The starting design is a nanobody modelled against small ribosomal subunit protein eS24 from Thermofilaceae. Its CDR3 loop pairs, backbone to backbone, with a strand near the target's N-terminus, while CDR1, CDR2 and part of the framework meet a neighbouring helix.

Target sequence: MSQSTLKIISERVNRMVPRREIIVEIEHWGGGTPTRQQIVETVRNILNLPSSDVVVVRKILTSYGACVTRAYIHVYDSESRARAFEPKYILKRNGLVQEQQQQG

Starting nanobody: EVQLVESGGGLVQPGGSLRLSCAASGFTLKNSTMAWFRQAPGKEREGVSGIRISDGSTYYADSVKGRFTISSDNAKNTVYLQMNSLRPEDTAVYYCARIVRLQRGSTYFTFTFYWGKGTLVTVSS

Here is the predicted structure of the unmutated complex.
Amino acid sequence: MSQSTLKIISERVNRMVPRREIIVEIEHWGGGTPTRQQIVETVRNILNLPSSDVVVVRKILTSYGACVTRAYIHVYDSESRARAFEPKYILKRNGLVQEQQQQG
Amino acid sequence: EVQLVESGGGLVQPGGSLRLSCAASGFTLKNSTMAWFRQAPGKEREGVSGIRISDGSTYYADSVKGRFTISSDNAKNTVYLQMNSLRPEDTAVYYCARIVRLQRGSTYFTFTFYWGKGTLVTVSS
């Protein structure tokens, strides 16, 4: 049974948006490099984020030795705020592109 | 002993549906975080969906949003993955997982995963 760690390297609140801007390091996840969705799951669960929060992974870097992944993350209080402030290519990578608004 | 047993896999045509089940024993789902992962031949294991039982919050990989639904039945100690509109690229072994968090401080956390044995889903035309 292996253990992994998540460390918050820095956290800043951008009050103009608002959003949290967080850099985390994850010591490897089950012996492999985590995927974007694994990073989102880890951040949401380990930091106990509310279900309404939207996690946007901006950048993922794996350090030498392949044991640590650094992720640059923005956390918004809604999808509409994330769509307002993130570039479309970031929204697309995070599955936040909205094709057609539906009623109801 | 903690065990996760997946079932419901099988062969299905494109556009079809399957419902996967993950029966948990050795712990109660209450306050657990559970997830589905999958691994296609020659590829890395990837996250599909997850659920935090305490507040019902869910997440989905981009590739499955709108087609897959994760749910739980705490009375049966079971997590489900409803898979609709299946595609050949959904072919994989699907794994149920439990994420166990240990909190050591405000900026440093440890965690681990417990894995089921997996259930094979084949989507072929």

Every structure and outcome here is a computed prediction, untested by experiment. Numbering runs sequentially along each chain, not by an antibody scheme, and residues belong to the binder unless marked as the target's. Each mutant is made from the running best and compared with it.

What happens with A35V, R101K and T112V? A35 in CDR1 grazes target E41. In CDR3, R101 hydrogen-bonds to the target N45 backbone and touches target I46, while T112 meets target M1 and bonds to the target S2 backbone.

Result: The mutant is predicted to be damaging and is dropped. No reliable pose emerges, so contacts cannot explain the loss.

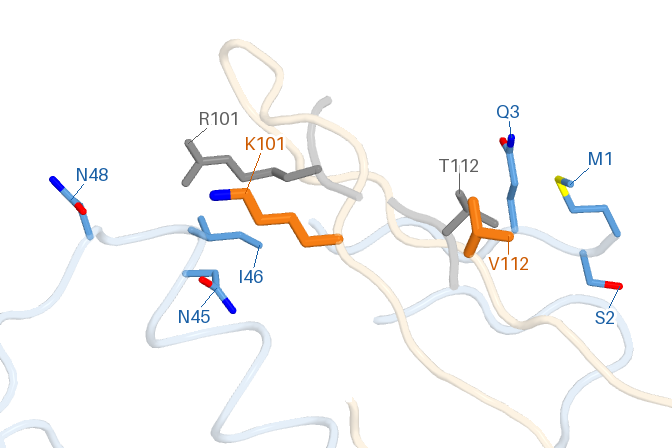
R101K and T112V near target M1, S2, N45 and I46, with old side chains gray, new ones orange and target residues blue. Here and below, any dashes link polar atoms that lie close in one sampled model; some don't hold up in repeat predictions, and the text doesn't count them.

How do R52A, F111H and F113M fare? R52 in CDR2 hydrogen-bonds to target R44, N48 and L49. In CDR3, F111 pairs with target S4 and lies against target T5, W29, T42 and I46, while F113 also touches target W29.

Result: These swaps are predicted to be damaging, and the starting design stays. The pose is uncertain; lost hydrogen bonds or reduced aromatic packing could be responsible.

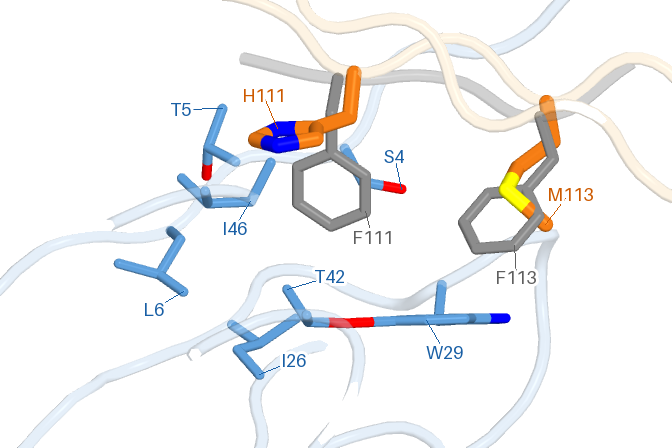
F111H and F113M, overlaid on the earlier pose, near target S4, W29, T42 and I46.

What follows from T33A with Y108E? T33 in CDR1 hydrogen-bonds to target N45, and Y108 in CDR3 rests against target T5 and K7.

Result: Predicted to be highly advantageous, the pair becomes the running best. A33 has no steady contact, while E108 keeps both neighbours, its negative charge plausibly suiting the lysine. Framework E44 gains hydrogen bonds to target T33, and R52 loses its bonds to the target backbone. The two swaps' contributions cannot be separated here.

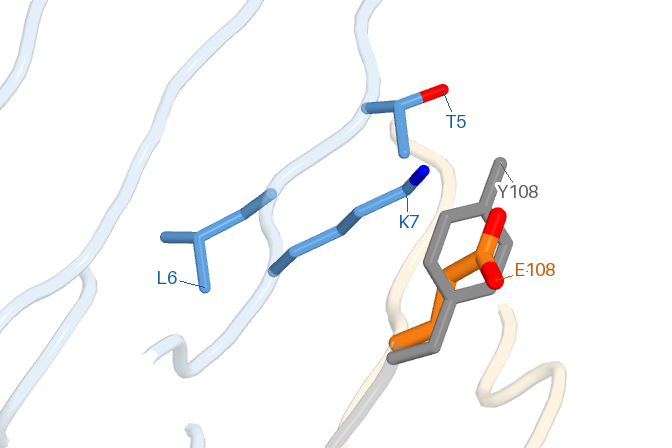
Y108E beside target T5, L6 and K7.

What does S57N do at a CDR2 position with no steady target contact?

Result: The swap is predicted to be severely damaging and is discarded. The mutant cannot be placed reliably, and the contacts offer no explanation.

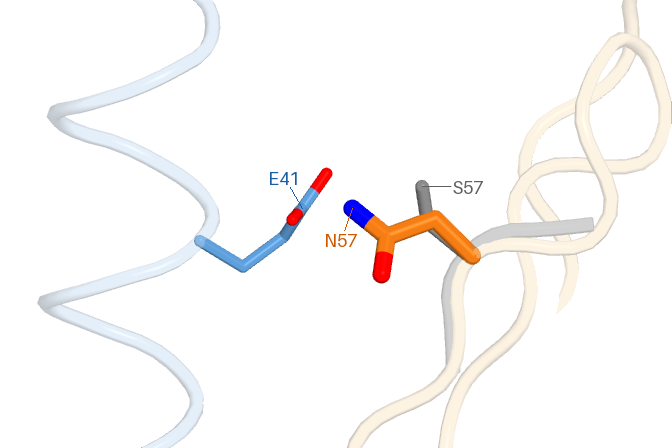
S57N, overlaid on the earlier pose, near target E41.

How does F109Y, which adds a hydroxyl in CDR3, perform? F109 pairs with the target L6 backbone and leans on target I46.

Result: It is predicted to be strongly damaging, so F109 stays. Without a dependable pose, the cause is unclear.

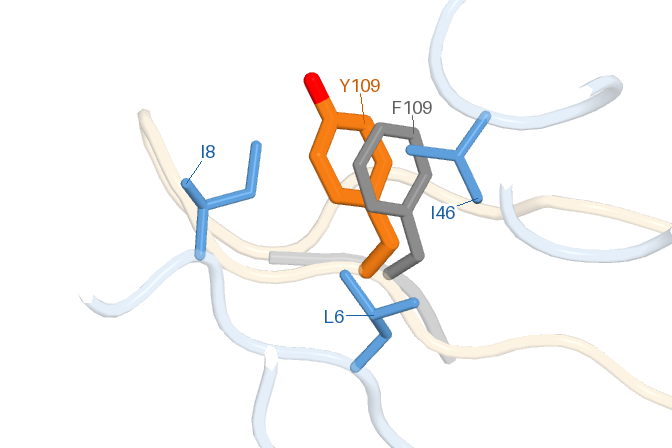
F109Y beside target L6, I8 and I46.

What comes of R101Y? The arginine now hydrogen-bonds to both the backbone and side chain of target N45.

Result: Tyrosine is predicted to be advantageous and is carried forward. Its ring lies against target N45 and I46, and the pose shifts, restoring the bond from R52 to the target R44 backbone. This end of the helix may suit a broad ring better than a flexible, charged chain.

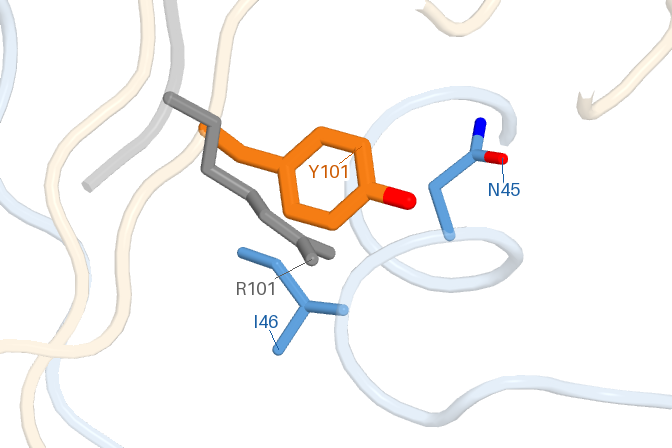
R101Y beside target N45 and I46.

What about S54G, S57D and T107G? In CDR2, S54 has no steady contact and S57 now hydrogen-bonds to target S51. T107 in CDR3 both pairs with and rests against target I8.

Result: The combination is predicted to be very damaging and is set aside. D57 forms a salt bridge with target R44 and contacts target P50 and S51, while G107 keeps only the backbone pairing. The glycines may loosen their loops, or the aspartate may be costly to bury despite its added contacts.

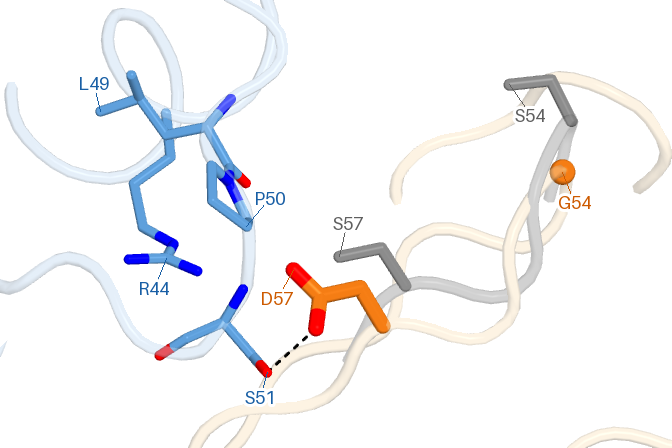
S57D and S54G near target R44, L49, P50 and S51.

How do the CDR3 swaps E108R, F111I and T112A turn out? E108 touches target T5 and K7, F111 now nestles among target S4, L6, I26 and T42, and T112 meets target M1.

Result: This mutant is predicted to be severely damaging, leaving the running best in place. No trustworthy pose is found. A positive charge near target K7 and the loss of the F111 ring are both plausible causes.

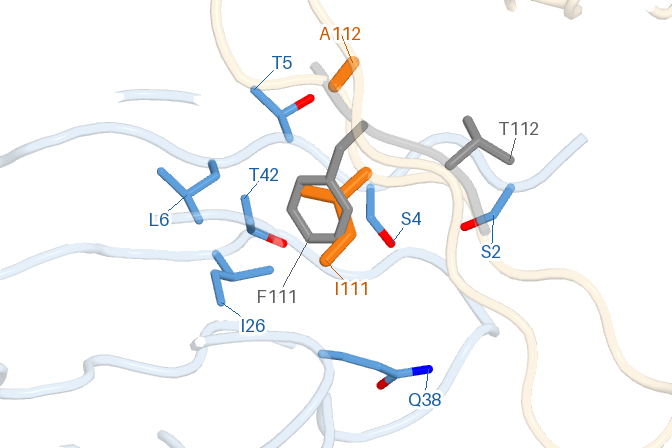
F111I and T112A near target S4, L6, I26 and T42.

What does S57N do in the present design, where the serine hydrogen-bonds to target S51?

Result: This time it is predicted to be tolerated, with essentially no change, and S57 stays. N57 touches target P50 and bonds to the backbone and side chain of target S51. The pose shift that accompanies Y101 may explain why the same swap now behaves differently.

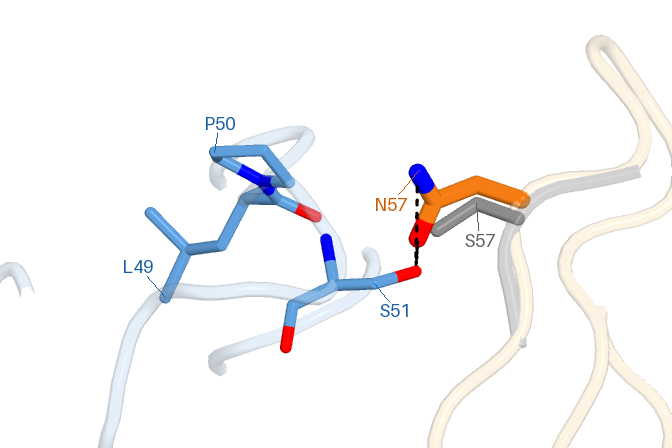
S57N beside target L49, P50 and S51.

What is the effect of K30R, I99L and F109Y? K30 in CDR1 has no steady contact, I99 in CDR3 only brushes target E41, and F109 pairs with target L6 while touching target I8 and I46.

Result: Together they are predicted to be advantageous, and all three enter the running best. L99 fits against target E41, T42 and N45, while R30 still lacks a steady partner. Y109 keeps target L6 and I46, but it and T107 stop packing against target I8. Since F109Y alone fares badly in an earlier design, the leucine's fit is a tempting explanation, though no mutant isolates it.

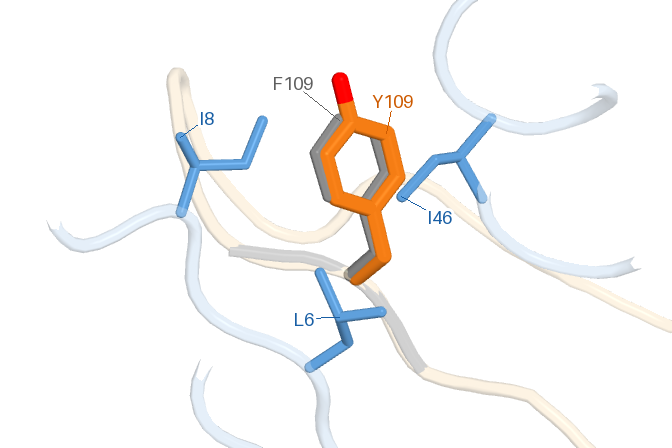
F109Y with target L6, I8 and I46.

How does the design respond to M34L, F113L and Y114H? F113 lies against target Q38 and E41, whereas M34 in CDR1 skims target E41 and Y114 in CDR3 skims target M1.

Result: The set is predicted to be highly damaging and is not kept. Its pose is unresolved. Removing the F113 ring from the helix may matter, as may changes within the nanobody itself.

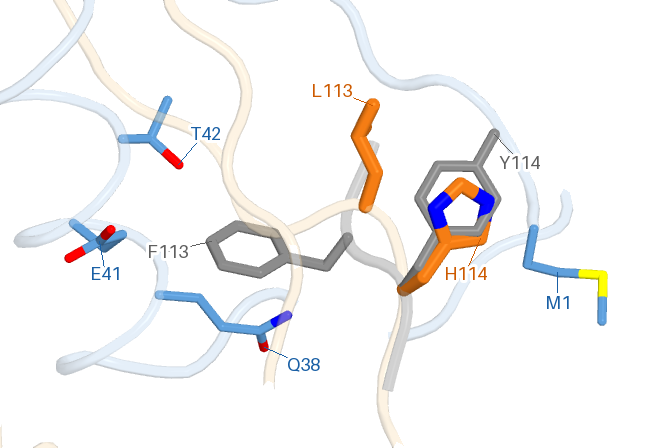
F113L and Y114H, overlaid on the earlier pose, near target M1, Q38, E41 and T42.

What if E108Y restores the original tyrosine? The glutamate currently rests against target K7.

Result: The reversal is predicted to be damaging, so E108 remains. Y108 touches target K7 and even hydrogen-bonds to it. This single swap suggests that negative charge suits the site, and that Y108E supplies at least part of the earlier gain.

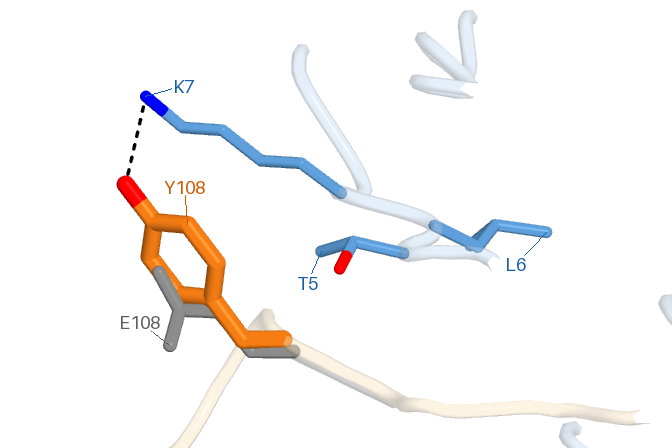
E108Y beside target T5, L6 and K7.

How does F111V fare? The phenylalanine pairs with target S4 and reaches target L6, I26 and T42.

Result: Valine is predicted to be strongly damaging and is rejected. It keeps the backbone pairing but packs only against target W29, probably being too short to fill the largely hydrophobic pocket between strand and helix.

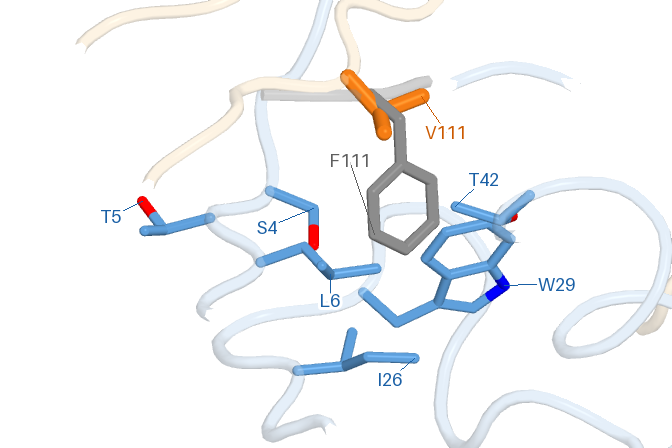
F111V among target S4, L6, I26, W29 and T42.

What do A33Y, M34Y and Y109N bring? A33 now touches target N45, M34 grazes target E41, and Y109 pairs with target L6 and leans on target I46.

Result: The running best stands, as these swaps are predicted to be very damaging. Y33 and N109 keep the same partners and Y34 has no steady one. Elsewhere, S57 and T58 lose their bonds to target S51, and framework D62 loses its salt bridge to target R83. Added bulk in CDR1 may displace that side of the interface, though losing the Y109 ring could also contribute.

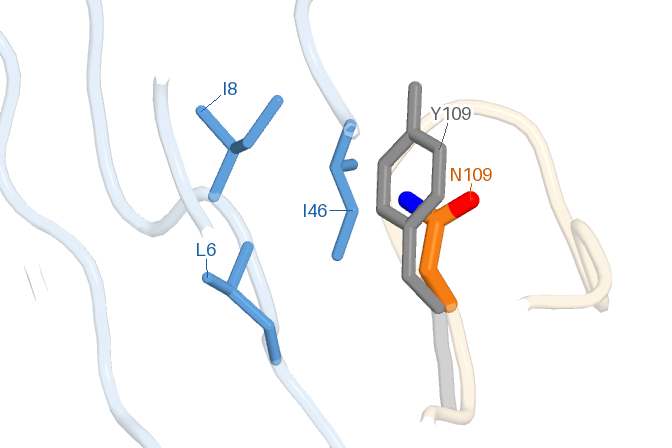
Y109N beside target L6, I8 and I46.

What happens with S57A, Y109I and F111W? S57 bonds to target S51, Y109 contacts target L6 and I46, and F111 occupies the pocket lined by target L6, I26 and T42.

Result: The mutant is predicted to be severely damaging and is abandoned. It has no convincing pose. Tryptophan may overfill the pocket, but the other swaps also remove a hydrogen-bonding group and a ring.

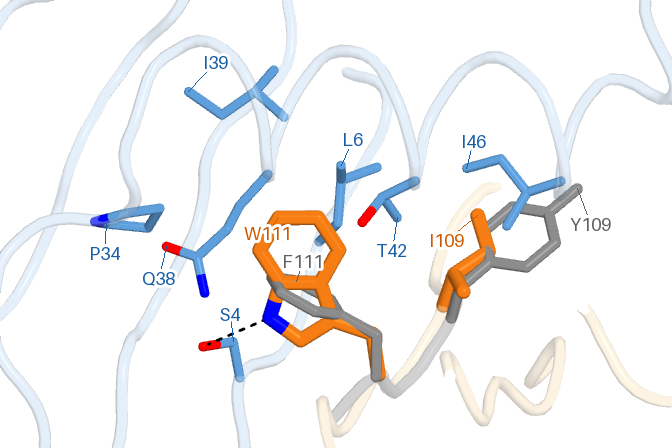
F111W and Y109I near target S4, L6, T42 and I46.

How do Y109F and F111I work together? Y109 rests on target I46 and F111 against target L6, I26 and T42, and both pair with the target strand.

Result: The pair is predicted to be damaging, and neither swap is kept. Both backbone pairings survive and F109 gains target I8, but I111 trades target L6 and I26 for target W29. The pose shifts, and R52 loses target N48 and approaches the like charge of target R44. Poorer filling of the pocket may underlie these changes.

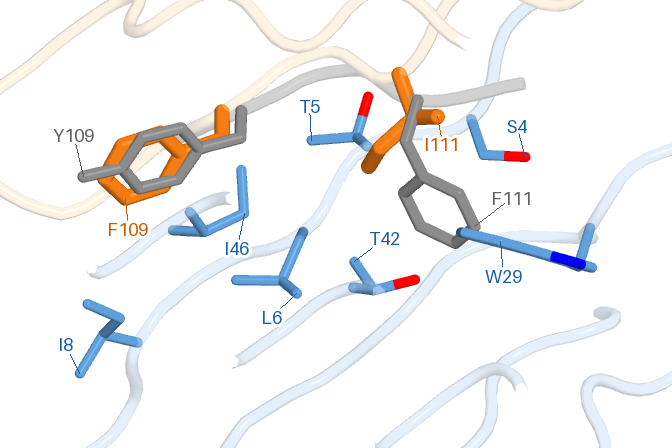
F111I and Y109F near target S4, L6, I8, W29, T42 and I46.

What does F111Q do, placing an amide where the ring meets target S4, L6, I26 and T42?

Result: Glutamine is predicted to be strongly damaging, so F111 stays. Q111 retains the backbone pairing, touches target W29 and hydrogen-bonds to target T42, but the pose shifts and S57 loses its bond to target S51. The new polar contact apparently cannot replace the ring's hydrophobic packing.

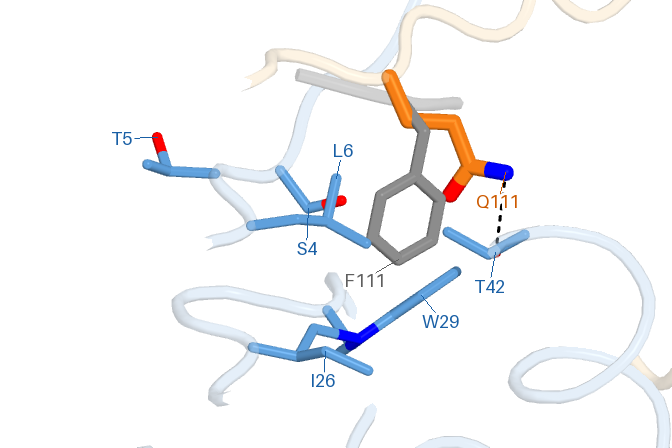
F111Q among target S4, L6, I26, W29 and T42.

The best design overall carries K30R, T33A, I99L, R101Y, Y108E and F109Y. Together these swaps are predicted to be highly advantageous over the start, and the interface is modelled with confidence.

Final nanobody: EVQLVESGGGLVQPGGSLRLSCAASGFTLRNSAMAWFRQAPGKEREGVSGIRISDGSTYYADSVKGRFTISSDNAKNTVYLQMNSLRPEDTAVYYCARLVYLQRGSTEYTFTFYWGKGTLVTVSS

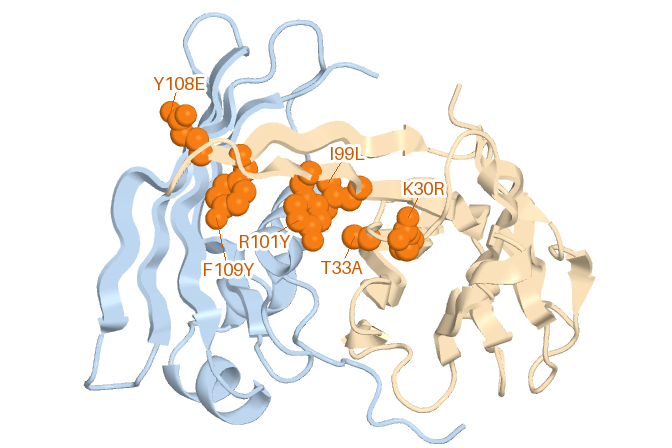
The whole final complex, with the target pale blue, the binder pale orange and side chains that differ from the start as orange spheres.

The predictions favor a binder whose CDR3 backbone at positions 107, 109 and 111 pairs with target I8, L6 and S4. Along that stretch they prefer phenylalanine at 111, against target L6, I26 and T42, and glutamate at 108, beside target K7. Position 109 is aromatic in every running best, though which ring suits it appears to depend on the surrounding design.

On the target helix, tyrosine is favored over arginine at 101, and the best design adds packing from A33, L99 and F113, whose separate contributions are untested. Polar contacts complete the modelled interface: R52 bonds around the helix end, S57 and T58 to target S51, and Y59 to target E41, while framework D62 and K65 form salt bridges with target R83 and E79.

The predictions argue most clearly against smaller or polar side chains at 111. With less certainty, because the swaps come in groups, they also disfavor tryptophan at 111, positive charge at 108, glycines at 54 and 107, and bulky rings at 33 and 34. Extra hydrogen bonds alone are no sign of a predicted gain, especially when they cost hydrophobic packing or a complementary charge.